Student: The target is a bacterial nuclear transport factor 2 family protein.

Target sequence: MRRFFREGAVVNWPNTNESFTVEEFIRANCEYPGNWAGEIERVERLGELIITAVRVFPRGGGASFHSVSFIRLDGDMISSVDEYWGDDGQPPEWRRALSLGRELVPAGEDPERGG

Starting nanobody: EVQLLESGGGEVQPGGSLRLSCAASGFTVSDRAMSWYRQAPGKQREWVSTIYTNGLTDYAESVKGRFTISRDNAKNTLYLQMSSLRAEDTAVYYCAASDNSYLNMYSGLLHEPDYWGQGTLVTVKP

Folding the sequences together gives this model.
Amino acid sequence: MRRFFREGAVVNWPNTNESFTVEEFIRANCEYPGNWAGEIERVERLGELIITAVRVFPRGGGASFHSVSFIRLDGDMISSVDEYWGDDGQPPEWRRALSLGRELVPAGEDPERGG
Amino acid sequence: EVQLLESGGGEVQPGGSLRLSCAASGFTVSDRAMSWYRQAPGKQREWVSTIYTNGLTDYAESVKGRFTISRDNAKNTLYLQMSSLRAEDTAVYYCAASDNSYLNMYSGLLHEPDYWGQGTLVTVKP
């Protein structure tokens, strides 16, 4: 984890108005219960800006999350990350009751490879 | 123990084609971001292509339209199909894998993979 970040890099969580040093970010994720995996669902590269969408899930099962991260590079290393989190789950009842929309079909699937 | 074993390198004429293979053991290829890198003599190793766990693919600009990354989950094998080869494609090609833990998932994205194969030489004759 630390090897990707330049000296003085920061990780920001705007949802909770928090900013971490790299050490603080690593510790926050180490103290959080569970063994977490990430599945990258989308990558956009715009020069030294990388934008990702990731599904974050516990290896043993349970509640999962999606994050969107704006990763700023300085050369080959991360200089900052702005990371937005959302819980996975069902739509709220008030919206389900309106019968709006439909089930999302994942884009970018390779039908032959299943993934 | 994670192991990656490349094969399929050799000599080819300009405009020719080769398919590289990377047999993986100790993990399932679909559970990690898998990548190809190459290193020409006297140059830095450079990223070529990545396939992510969900099957999305990405390519270095220099190889877009000529190279195709794929995997075969039943054989636990990563492939690189190379077409329209040029002299500048001459290099040792490396298979690489990222850890899929959340704290290390950036390794494939930032071209800093966790595991490397031994490499296979591709020579495109001048």

All structures and binding effects here are computed, not measured.

Is the candidate with Y to M at binder position 52 predicted to bind worse?

Tutor: No, better, so it becomes the incumbent. Y52 rests against the target's I40 and V43, while M52 has no lasting contact. Contacts shift elsewhere, with binder Y106 reaching target I40 and T52, but they don't clearly explain the gain.

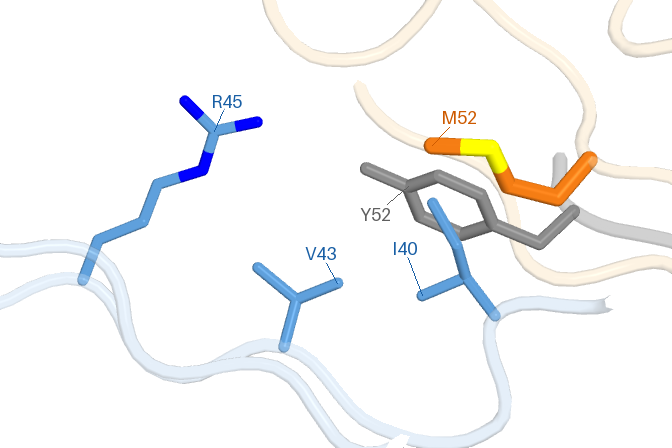
Y to M at position 52 near target I40, V43 and R45, with the old side chain gray, the new one orange and target residues blue. In every panel, a dashed line is a polar contact in that particular model; the text counts only contacts that most of the models share.

Student: Does D to E at position 58 tighten or loosen the modelled complex?

Tutor: It loosens it, and the incumbent stays. D58 has no stable partner in this background, and the candidate cannot be placed reliably, so the cause is unclear.

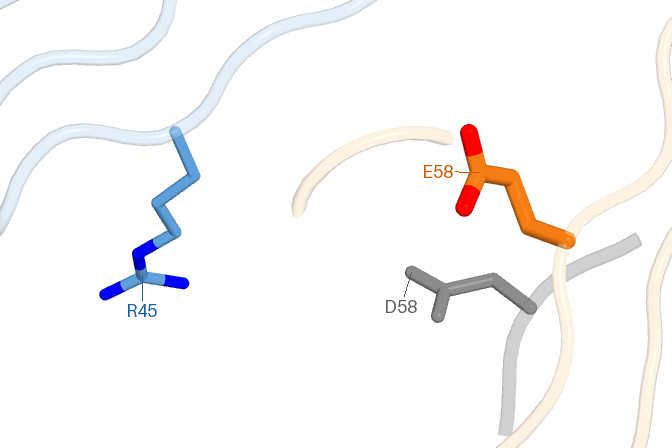
D to E at position 58, beside target R45.

Student: Give a verdict on L to F at position 103: tighter, looser or the same?

Tutor: Much looser, as predicted. L103 fits against the target's M1, F25 and N29. A rigid ring may fit less well, though the candidate yields no trustworthy structure to check.

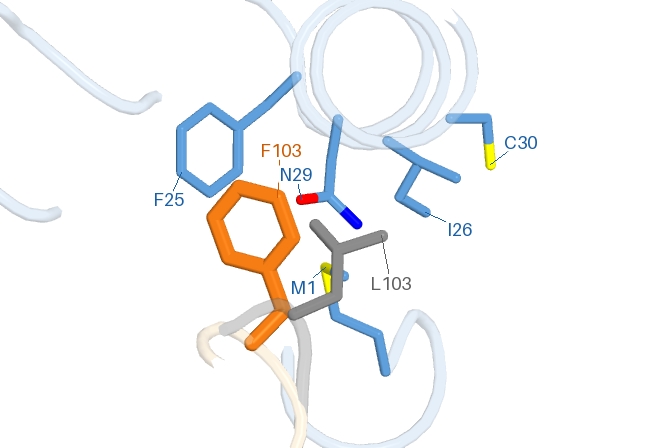
L to F at position 103, near target M1, F25 and N29.

Student: Is Y to F at position 102 expected to weaken binding?

Tutor: Yes, greatly. Y102 sits among the target's F25, W36, V56 and W85 and hydrogen-bonds to its E83. The candidate's placement is uncertain, but phenylalanine lacks the hydroxyl, suggesting that this greasy pocket also needs a partner for its acid.

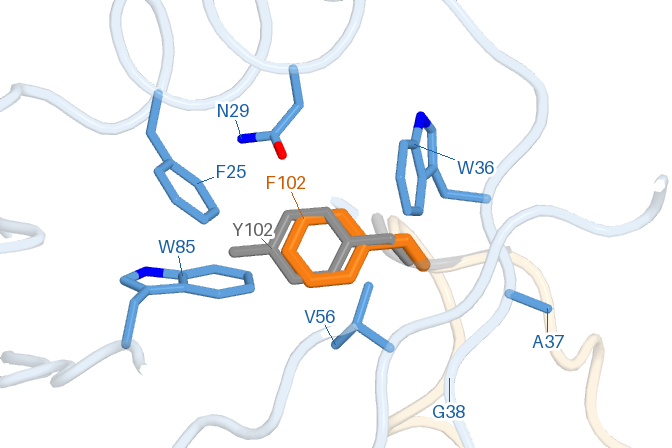
Y to F at position 102, among target F25, W36, V56 and W85.

Student: Do M to Y at position 52 and N to S at position 54 together tighten or loosen the modelled complex?

Tutor: They tighten it, making a new incumbent. Y52 regains the target's I40 and V43, while S54 keeps asparagine's contact with target E39 and its hydrogen bond to the I40 backbone. Only S54 now differs from the start, so the smaller side chain appears to suit this strand better.

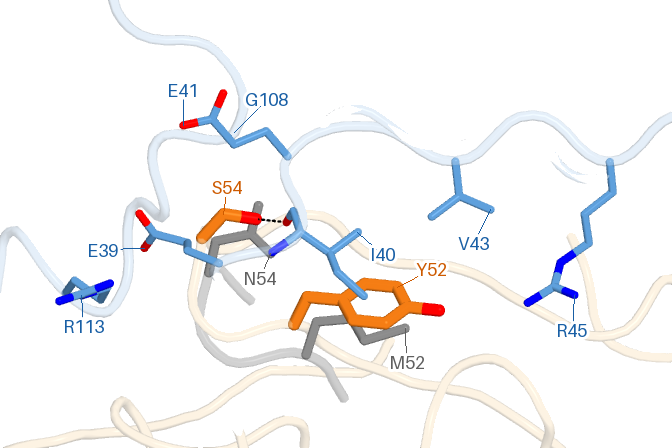
M to Y at position 52 and N to S at position 54, along target E39, I40 and V43.

Student: What is the verdict on S to A at position 107?

Tutor: About the same predicted binding, so S107 stays. Both residues touch the target's F4, which suggests the hydroxyl adds little.

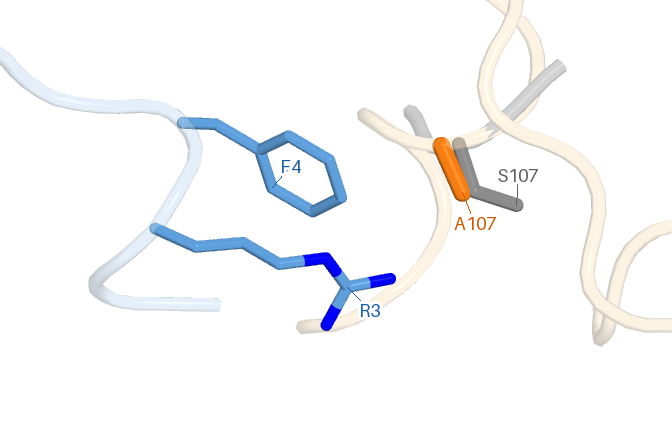
S to A at position 107, beside target R3 and F4.

Student: On this incumbent, is L to F at position 103 predicted to bind worse?

Tutor: Yes, worse. The ring keeps the target's M1 and N29 and adds F25, but binder Y106 loses target I71, and binder L109 loses target I50. The extra bulk may disturb the rest of the CDR3 loop.

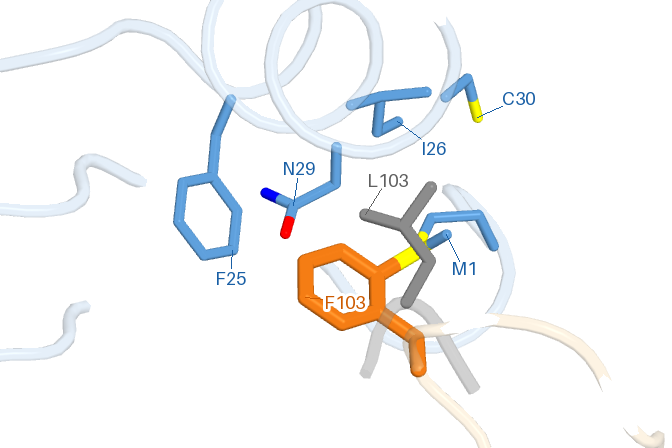
L to F at position 103, with target M1, F25 and N29.

Student: Does N to H at position 100 tighten or loosen the computed complex?

Tutor: It loosens it sharply. N100 pairs backbone to backbone with the target's G38 and hydrogen-bonds to its R59. No dependable arrangement emerges for histidine, whose ring may not suit that geometry.

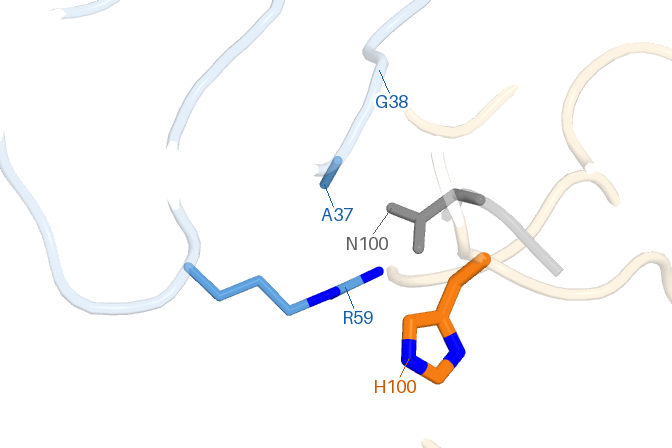
N to H at position 100, near target A37, G38 and R59.

Student: Give a verdict on Y to N at position 52 with G to Y at position 55.

Tutor: Much looser in the prediction, with no credible docking. Asparagine would cover less of the target's I40 and V43 than tyrosine does. Binder G55 has no regular contact but may help CDR2 turn. Either substitution could be responsible.

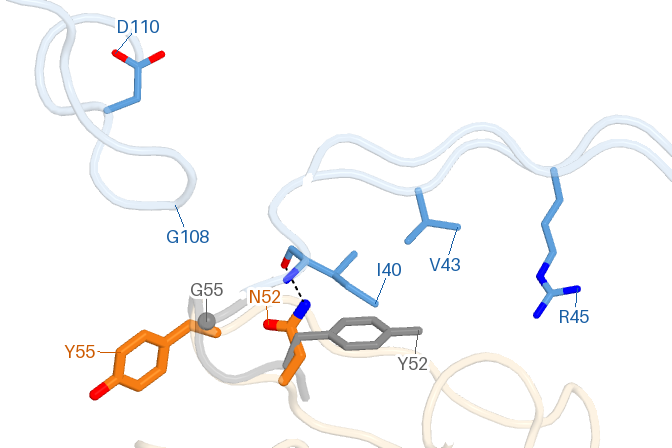
Y to N at position 52 and G to Y at position 55, near target I40, V43 and R45.

Student: Is the candidate with S to D at position 30 and N to R at position 100 expected to bind worse?

Tutor: Yes, far worse, and its placement is unresolved. S30 makes no sustained contact, whereas N100 holds the target's G38 and R59. Arginine could repel R59, making it the likelier culprit, though the effects aren't separated.

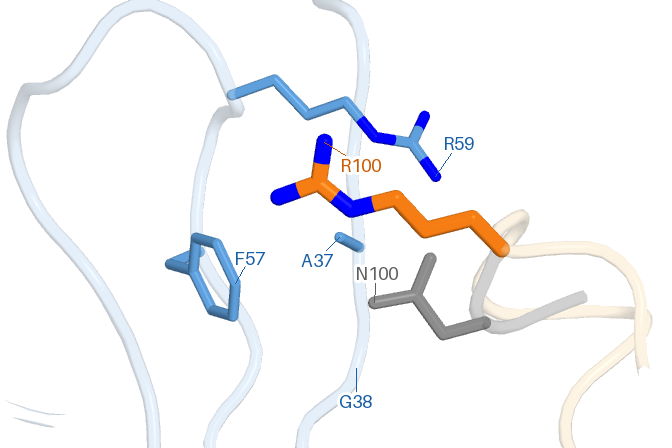
N to R at position 100, near target G38, F57 and R59.

Student: Do S to Y at position 54 and M to I at position 105 tighten or loosen the modelled complex?

Tutor: They loosen it greatly. S54 bonds to the target's I40 backbone, and M105 lies against its G38 and V54. Tyrosine may crowd the strand, but without a reliable structure neither substitution can be singled out.

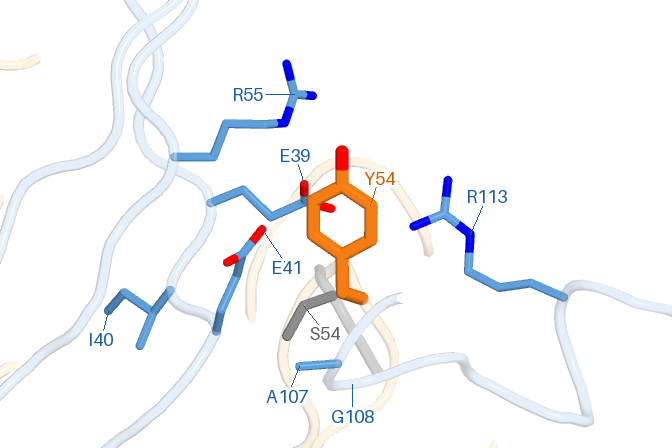
S to Y at position 54, overlaid on the incumbent's pose near target E39, I40 and E41.

Student: Tighter, looser or the same for S to M at position 107?

Tutor: Predicted looser. Methionine still meets the target's F4. Despite some new contacts elsewhere, binder L109 loses target I50 and its backbone hydrogen bond to target R45, so the longer side chain may displace the loop.

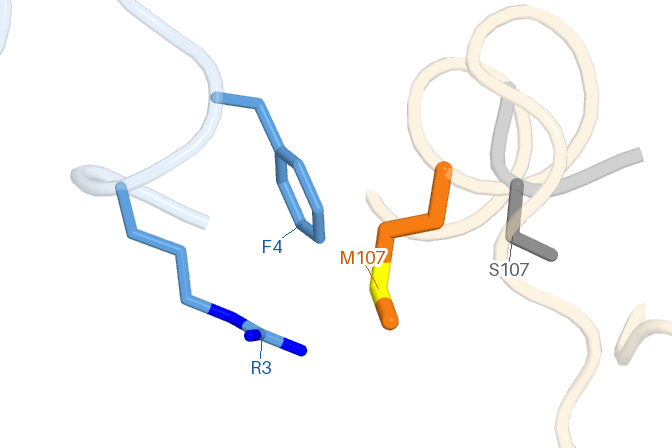
S to M at position 107, beside target R3 and F4.

Student: Is D to E at position 58 predicted to bind worse than the present incumbent?

Tutor: No, far better, and it takes over. E58 keeps aspartate's salt bridge to the target's R45 and also reaches its V43, plausibly through the extra methylene. Binder T53 gains a hydrogen bond to target E39 too. The same substitution hurts alongside M52 and N54, so its benefit seems to depend on how the neighbours seat CDR2.

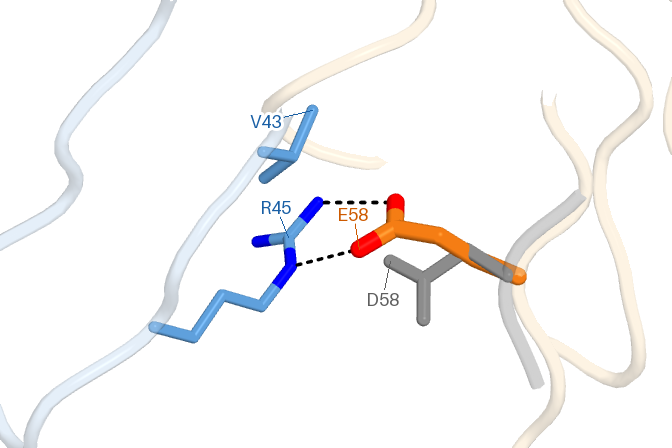
D to E at position 58, with target V43 and R45.

Student: Does N to L at position 100 tighten or loosen the computed complex?

Tutor: It loosens it by a wide margin. Leucine touches the target's A37 and R59, but the hydrogen bonds to G38 and R59 disappear, as does binder D99's salt bridge to R59. Greasy contact apparently cannot replace that polar network.

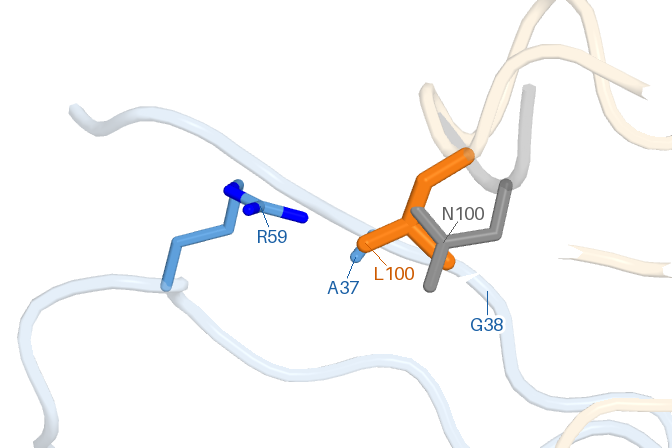
N to L at position 100, near target A37, G38 and R59.

Student: What is the verdict on L to Y at position 103 with H to W at position 111?

Tutor: Looser, as modelled. W111 leans on the target's R45, which histidine only grazes, but Y103 keeps target M1 while losing N29, and binder Y102 loses target F25. This fits the trouble with rings at 103, although W111 may contribute.

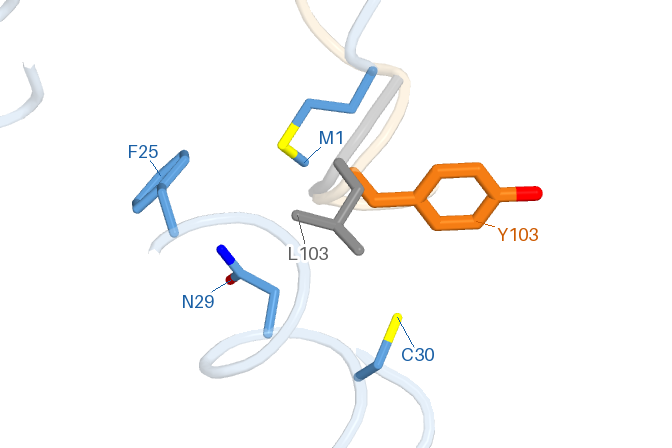
L to Y at position 103, near target M1, F25 and N29.

Student: Is M to I at position 105 with S to A at position 107 expected to bind worse?

Tutor: No, about equally, so the incumbent stays. I105 keeps the target's G38 and trades V54 for I40, while A107 retains target F4. That tolerance points toward Y54 as the problem in the earlier pairing, although the backgrounds differ.

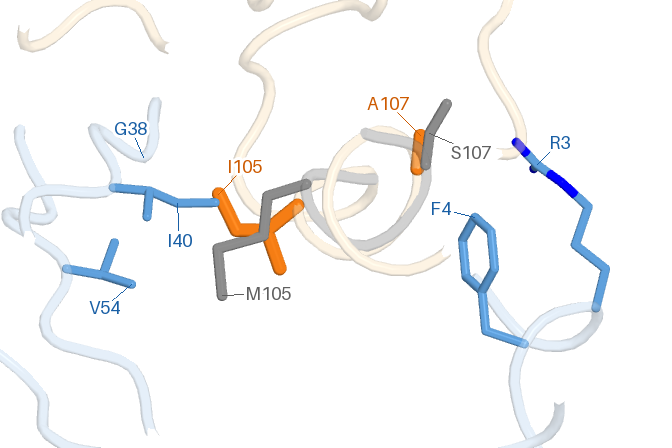
M to I at position 105 and S to A at position 107, with target F4, G38, I40 and V54.

Student: Which candidate is best overall?

Tutor: The one carrying N to S at position 54 and D to E at position 58. It is predicted to bind far better than the start, with a confidently modelled interface.

Final sequence: EVQLLESGGGEVQPGGSLRLSCAASGFTVSDRAMSWYRQAPGKQREWVSTIYTSGLTEYAESVKGRFTISRDNAKNTLYLQMSSLRAEDTAVYYCAASDNSYLNMYSGLLHEPDYWGQGTLVTVKP

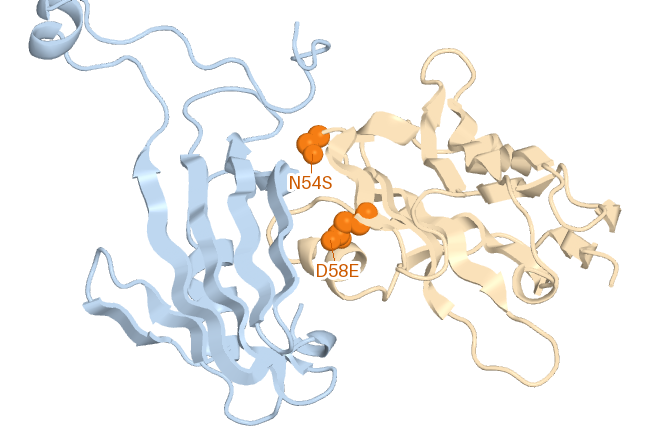
The whole final complex, with the target pale blue, the binder pale orange and side chains that differ from the start as orange spheres.

Student: What does this target want from a binder?

Tutor: In CDR3, the predictions favor asparagine at 100 for the target's G38 and R59, tyrosine at 102 for the pocket containing its E83, and leucine at 103. Binder Y106, L109 and L110 add hydrophobic contact, while D99, E112 and D114 pair with target arginines, though no candidate varies these six.

In CDR2, they favor serine at 54 against the target's I40 backbone and glutamate at 58 reaching its V43 and R45, with tyrosine at 52 alongside. They argue against replacing binder N100, removing the Y102 hydroxyl, or placing a ring at 103 or a long side chain at 107.